Client: The target is a bacterial class I SAM-dependent methyltransferase, and the binder is a nanobody.

Target sequence: MFKSILDAVMERRAGQLMEQVGSWLPTEGPVLDLGSGTGHLSARLERELRLEVVTADVSDLHVVGRPPVVIADGVLPFENETFSAALLFFMLAYPNDPAGVLSEAARVTRGPIIVVQSLHSGRFGYAWLRVREFVWTIVAFHVSKLLGYVPPQAEFTMHTRRFFTTWTLQREVASAGLRIRSRRERSVLPGRALVVAGWMLERDD

Starting nanobody: QVQLVESGGGLVQAGGSLRLSCAASGFTYDPVLTAWYRQAPGKEREWVAAIFTLGGTTKYADSVKGRFTISRDNAKNTVYLQMNSLKPEDTAVYYCYVVSTEPYWGQGTQVTVSA

This is the structural model for those sequences.
Amino acid sequence: MFKSILDAVMERRAGQLMEQVGSWLPTEGPVLDLGSGTGHLSARLERELRLEVVTADVSDLHVVGRPPVVIADGVLPFENETFSAALLFFMLAYPNDPAGVLSEAARVTRGPIIVVQSLHSGRFGYAWLRVREFVWTIVAFHVSKLLGYVPPQAEFTMHTRRFFTTWTLQREVASAGLRIRSRRERSVLPGRALVVAGWMLERDD
Amino acid sequence: QVQLVESGGGLVQAGGSLRLSCAASGFTYDPVLTAWYRQAPGKEREWVAAIFTLGGTTKYADSVKGRFTISRDNAKNTVYLQMNSLKPEDTAVYYCYVVSTEPYWGQGTQVTVSA
Repeated sequence: MFKSILDAVMERRAGQLMEQVGSWLPTEGPVLDLGSGTGHLSARLERELRLEVVTADVSDLHVVGRPPVVIADGVLPFENETFSAALLFFMLAYPNDPAGVLSEAARVTRGPIIVVQSLHSGRFGYAWLRVREFVWTIVAFHVSKLLGYVPPQAEFTMHTRRFFTTWTLQREVASAGLRIRSRRERSVLPGRALVVAGWMLERDD
Repeated sequence: QVQLVESGGGLVQAGGSLRLSCAASGFTYDPVLTAWYRQAPGKEREWVAAIFTLGGTTKYADSVKGRFTISRDNAKNTVYLQMNSLKPEDTAVYYCYVVSTEPYWGQGTQVTVSA
């Protein structure tokens, strides 16, 4: 029951991401899914687009597919320019050094770096993100304990370090030596108090 | 336990060929990537070639393109490096490098190319 609901939610999210940024994906892999979480996006990319996707994360949170390459000390175990693209979906809120993560993604990638991230403006969007994080942490943790399952998202939510505005994410991108080539943003709250931003990044010459 | 067994190194004359093997065992999940690195005396370890498991995509360092071929036998979980037209500057210890959930290094095998 709970796993089936999780699968449905994650499949819907993967579908929304594919709709928003899927046309930016290369025709050939290998593609890096950095911060792969439950694995639903990567599984969908492999299934529907026949792309070879390598998943990586700081811990094994996979629900579908195979376990990720586990990242130690912020360094990916790959040579420069190994991947045709890198995907950083909803993961930059967690590391101590988002610019460092972006730099490492850029190091191992010869093509575009595609970031998807929630961006807020003003206190209303910020408050919404804080309430959502709190509710997810409380509900998911207690329900999982009763069912004998600790959901990976609850563990990550307990370590959320920041929420981004457009300006703060632009700062991290610039610090990593990257620039925004294209944007696709989807409003989630009225007045764009919260958007889901898809940014295609490239090395800044 | 994860084990990488490298073999096929040795002494060969310039212009000759060798085939290195890296047999991997003890992995719960198949590797995502296998690569070869080499290190000549007094030099830094350098990347030579790589192969991805699922798609079979191969990549080569410029210094070995057209001479070296990396391949994988999925049934034996073994990766090969066919080295043709060997030159004295190819003399090095060759290391197998395998990434599954973590990276692993082999012990190395010596390749010596005499003039």

Where is the site?

Consultant: It lies mostly on loops, including target P30, R50 to E52, R66 to V70 and P77 to F83, with V54 on a strand and E46 on a helix. Numbering is sequential along each chain. All structures and mutation effects here are computed predictions, not measurements.

Client: Would the Y97->K, S100->G variant bind less well than its parent, the starting design?

Consultant: Yes, it is predicted to bind far less well. In the parent's CDR3, Y97 rests on target P77 and hydrogen-bonds to its backbone, while binder S100 hydrogen-bonds to target R66. The variant has no reliable placement, so neither mutation can be singled out. Both are dropped.

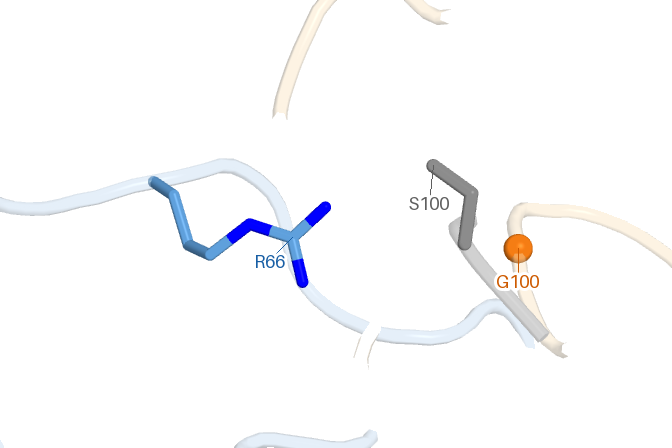
S100->G is overlaid on the parent's pose near target R66, with the old side chain gray, the new one orange and the target blue. In every panel, a dashed line is a polar contact in that particular model; the description keeps to bonds found in a majority of the models.

Client: Does the V32->W variant bind more tightly than the parent?

Consultant: No, far less tightly in the prediction. Binder V32, in CDR1, sits against target V54 and R66. With tryptophan, no convincing complex forms, perhaps because the ring is too large for that space. Valine stays.

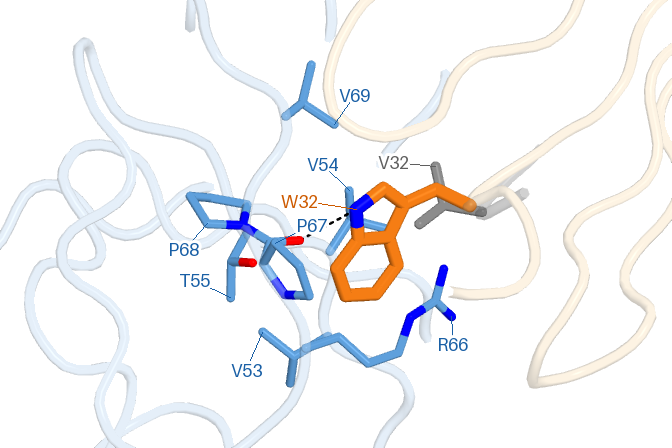
V32->W is shown with target V54 and R66 to V69.

Client: Is the L54->K, S100->E variant worth pursuing?

Consultant: No, predicted binding is much worse. Binder L54, in CDR2, lies against target E52 and hydrogen-bonds to it through the binder backbone, while binder S100 bonds to target R66. The new charges look complementary to those partners, yet the variant finds no dependable pose. The contacts don't explain why, and the parent stands.

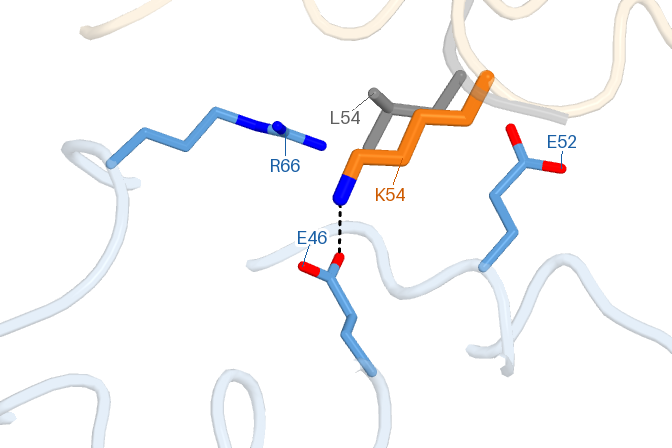
L54->K is shown with target E46, E52 and R66.

Client: Can F52->V with L54->I be regarded as beneficial?

Consultant: No, the pair is predicted to be severely detrimental. Binder F52, in CDR2, spreads across target P30, E52, V54, T82 and F83, and the variant cannot be placed with confidence. Valine probably covers too little of that patch, though the isoleucine may contribute. Neither is kept.

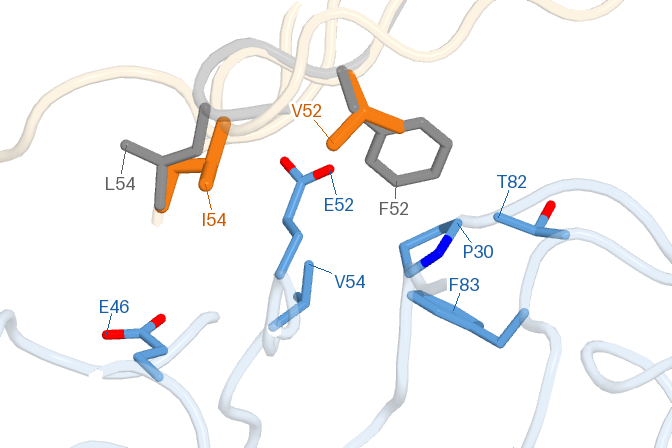
F52->V and L54->I are overlaid on the parent's pose near target P30, E52, V54, T82 and F83.

Client: If the L33->M, S100->D variant were made, would it lose grip?

Consultant: No, its grip is expected to tighten, and it becomes the parent. Binder M33, in CDR1, meets target F78 as leucine does. Binder D100 gives up serine's hydrogen bond to target R66 and only grazes V69. Flexible methionine may fit the ring better, or aspartate may suit the nearby positive charge, but their effects aren't separated.

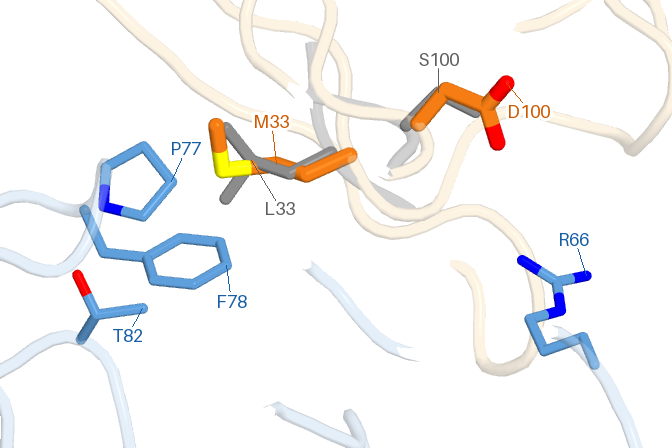
L33->M and S100->D are shown with target R66, P77, F78 and T82.

Client: Could Y97->L weaken the interaction?

Consultant: Yes, it is predicted to. The binder loses its hydrogen bond to the backbone of target P77, and leucine hardly reaches that residue, although binder L54 gains contact with target E46. An aromatic ring probably suits the proline better than a shorter, branched chain does. Tyrosine stays.

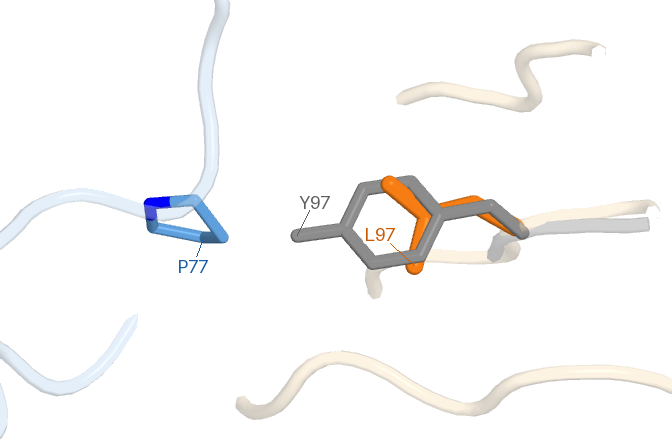
Y97->L is shown with target P77.

Client: Would the F52->W, T101->K variant bind less well than the parent?

Consultant: Yes, far less well as modelled, and in a different pose. Binder W52 leaves phenylalanine's patch for target V75, E79 and R107, bonding to the backbone of L76 and F78. In CDR3, T101 touches target P67 and pairs backbone to backbone with V70, whereas lysine has no lasting contact. Either mutation could drive the shift, and both are discarded.

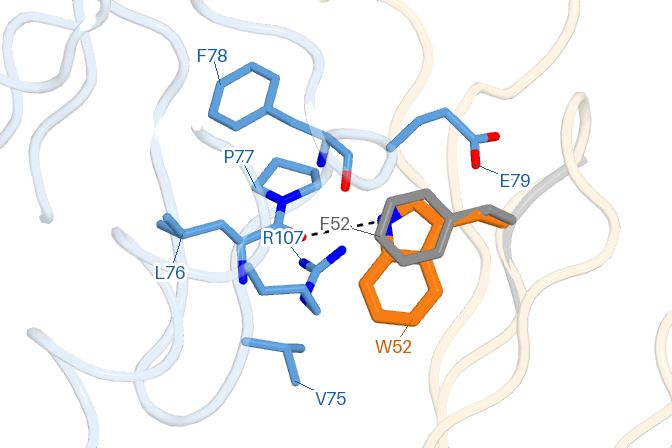
F52->W is shown near target V75 to E79 and R107, with the parent overlaid on the new pose.

Client: Does the D30->E, G56->D variant bind more tightly?

Consultant: No, predicted binding is about equal, so the parent stays. Binder position 30 bonds to target R66 through its backbone, which either side chain allows. Binder position 56 only brushes target E52 before and after. A new hydrogen bond from binder T57 to that glutamate brings no evident gain.

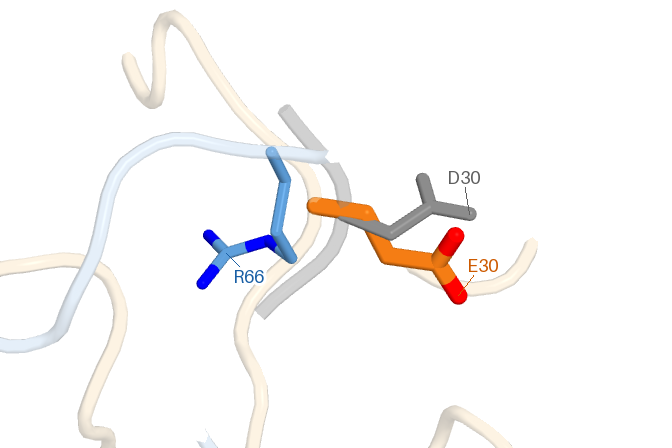
D30->E is shown with target R66.

Client: Is the G55->Y variant worth pursuing?

Consultant: Yes, it is predicted to bind better and becomes the parent. This CDR2 tyrosine keeps glycine's backbone hydrogen bond to target E52, lies along R50, L51 and E52, and bonds to the backbone of E46. Binder G56 and T57 gain backbone bonds to target E52, while binder L54 shifts its packing from target E52 to E46 and binder T57 eases off target P30. The ring probably helps by covering surface that glycine leaves bare.

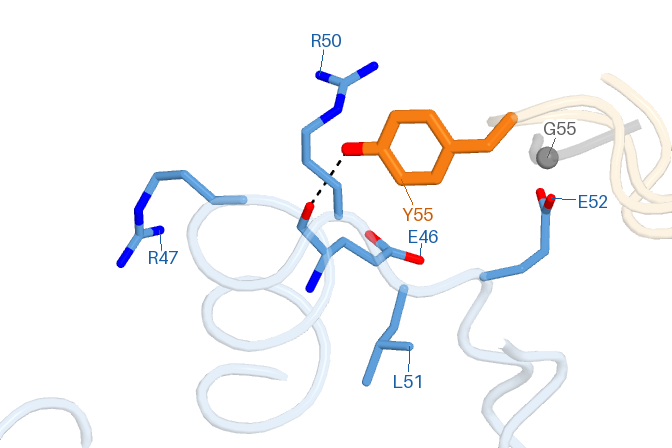
G55->Y is shown with target E46, R50, L51 and E52.

Client: Can L54->R with K59->F be regarded as beneficial?

Consultant: Yes, the prediction favors the pair, and both carry forward. Binder R54 forms a salt bridge with target E46 and lies against E52, a plausible match for that acidic spot. In CDR2, F59 keeps lysine's contact with target P30 but not T82, and removes a positive charge that starts out near target R110. Binder F52 gains contact with target F78 and F83, although binder Y55 and G56 lose their hydrogen bonds to the target. Neither mutation can take sole credit.

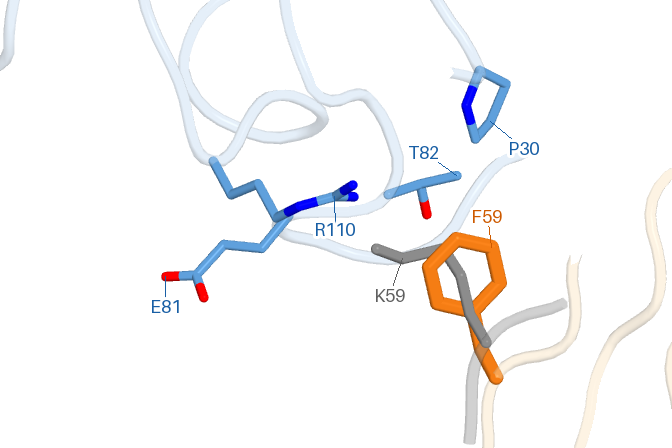
K59->F is shown with target P30, E81, T82 and R110.

Client: If the D100->L, T101->L variant were made, would it lose grip?

Consultant: No, its computed grip stays about the same, and the parent is retained. Binder position 100 still only skims target R66 and V69. Binder L101 keeps the contact with target P67 and the backbone pairing with V70, which needs no threonine hydroxyl. Binder V32 also reaches target F78, without apparent benefit.

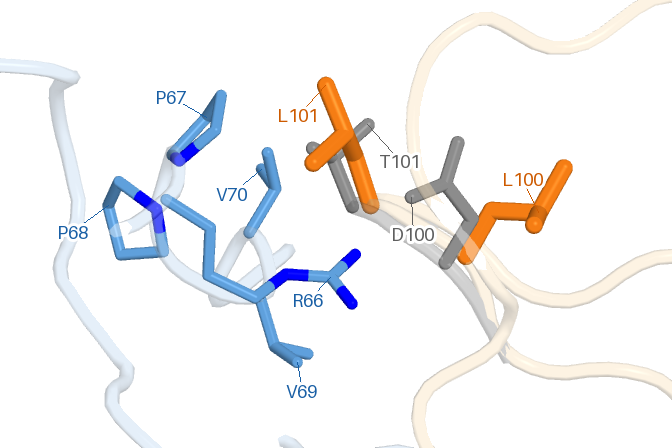
D100->L and T101->L are shown with target R66 to V70.

Client: Could M33->F with R54->Y weaken the interaction?

Consultant: Yes, a large weakening is predicted, so both are dropped. Binder F33 still meets target F78, but binder Y54 loses the salt bridge to target E46 and the backbone bond to E52, lying against E52 and R66 instead. Binder Y29 and V99 lose their respective contacts with target R66 and F78. The added bulk may unsettle neighboring parts of the interface.

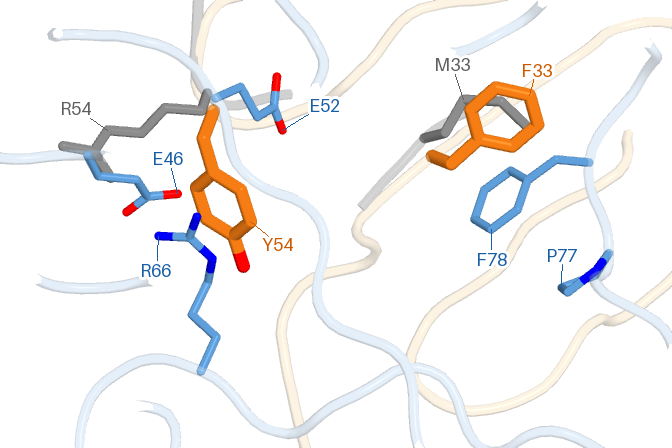
M33->F and R54->Y are shown with target E46, E52, R66 and F78.

Client: Would the Y55->H, F59->I variant bind less well?

Consultant: Yes, far less well by prediction, with no trustworthy pose. In the parent, Y55 covers target R50 to E52, and binder F59 rests on target P30. Smaller replacements may cover these surfaces poorly, though which matters more is unclear. The parent stays.

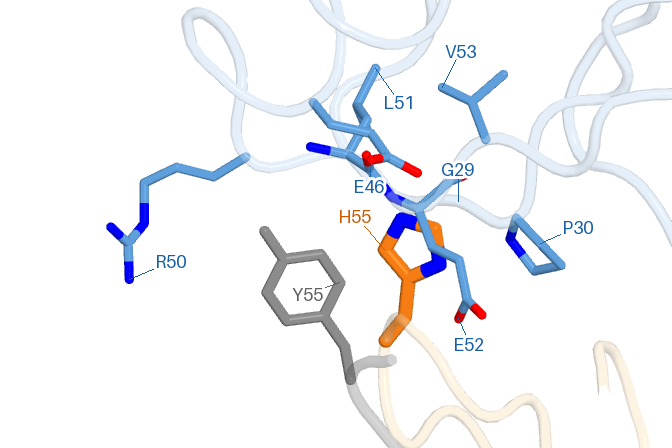
Y55->H is overlaid on the parent's pose near target E46, R50, L51 and E52.

Client: Does the R54->W variant bind more tightly than the parent?

Consultant: No, it is expected to bind less tightly, so arginine stays. Tryptophan keeps the backbone bond to target E52 but trades the E46 salt bridge for contact with R66. Binder Y29 and D30 lose their hold on target R66, and binder V99 leaves target F78. As with tyrosine, a large ring here seems to compete with CDR1 for that arginine.

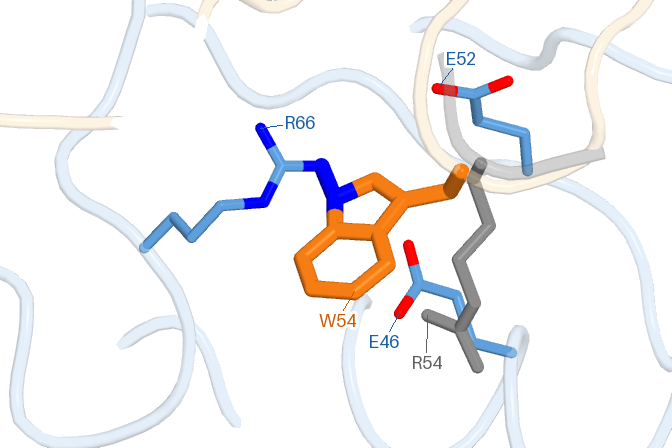
R54->W is shown with target E46, E52 and R66.

Client: Is the R54->L, E102->R variant worth pursuing?

Consultant: Not for binding, which is predicted to be essentially unchanged, so it isn't kept. Binder L54 holds its contact and backbone bond with target E52 but loses E46, and binder V99 loses target F78. Binder position 102, in CDR3, has no stable contact either way. This suggests that the salt bridge is dispensable and that K59->F may explain the earlier gain, though E102->R clouds the comparison.

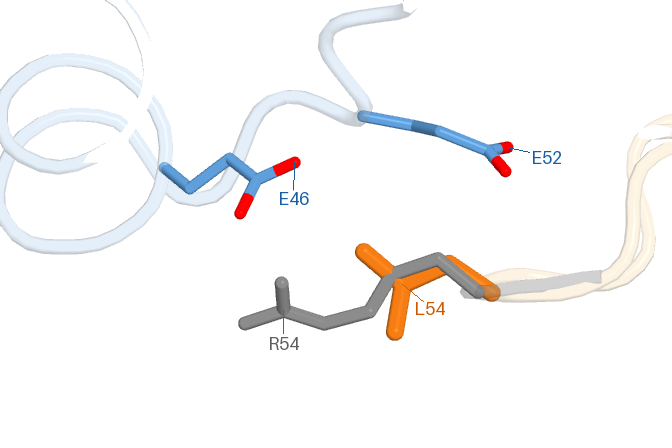
R54->L is shown with target E46 and E52.

Client: Can F52->I with T57->R be regarded as beneficial?

Consultant: No, the modelled effect is strongly detrimental, with no credible complex. Binder F52 spans target P30, E52, V54, F78, T82 and F83, whereas binder T57 merely grazes target G29 and P30. Losing the ring is the likelier cause, but arginine could also interfere. Neither carries forward.

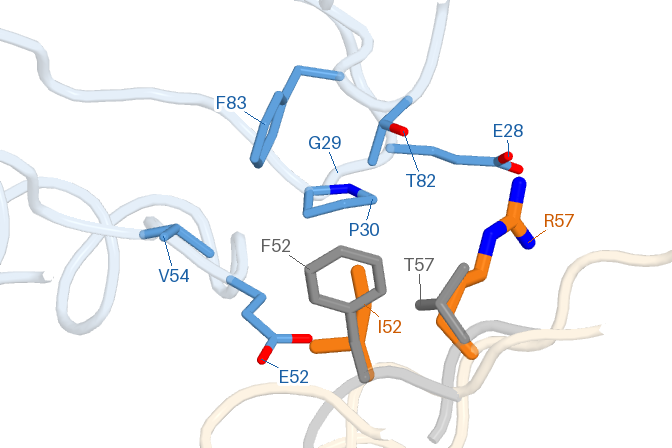
F52->I and T57->R are overlaid on the parent's pose near target G29, P30, E52, V54, T82 and F83.

Client: If the Y97->F variant were made, would it lose grip?

Consultant: No, its predicted grip is much the same, and the parent stays. Phenylalanine loses the hydrogen bond but still rests on target P77. Given the poorer result with leucine, the ring appears to matter more than the hydroxyl.

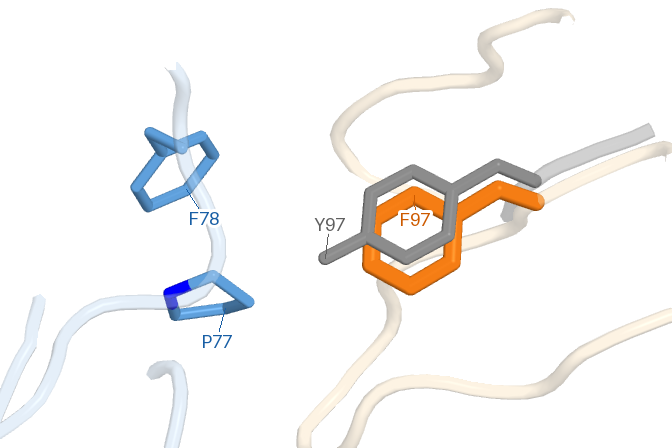
Y97->F is shown with target P77 and F78.

Client: Which design is best overall?

Consultant: The one carrying L33->M, L54->R, G55->Y, K59->F and S100->D. It is predicted to bind far better than the start, with a confidently modelled interface.

Final nanobody: QVQLVESGGGLVQAGGSLRLSCAASGFTYDPVMTAWYRQAPGKEREWVAAIFTRYGTTFYADSVKGRFTISRDNAKNTVYLQMNSLKPEDTAVYYCYVVDTEPYWGQGTQVTVSA

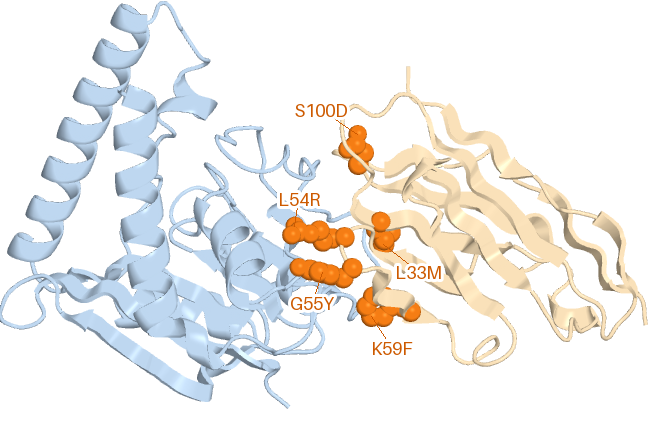
The final complex shows the target in pale blue and the binder in pale orange, with side chains that differ from the start as orange spheres.

Client: What does this target want from a binder?

Consultant: The predictions favor aromatic rings at particular binder positions: phenylalanine at 52 on the patch around target V54 and F83, tyrosine at 55 along target R50 to E52, tyrosine or phenylalanine at 97 on target P77, and probably phenylalanine at 59 on target P30.

They also favor a compact side chain at binder 32, and accommodate methionine at 33 against target F78. At binder 54, arginine or leucine preserves the backbone bond to target E52. Binder 30 and 101 likewise bond through their backbones and tolerate some change, as does the lightly engaged position 100. Framework Y37 and W47 meet target E79, though their importance is untested.

The predictions argue against tryptophan at binder 32, large rings at 54 and leucine at 97. Every variant replacing binder F52 also fares far worse, although each carries a second mutation.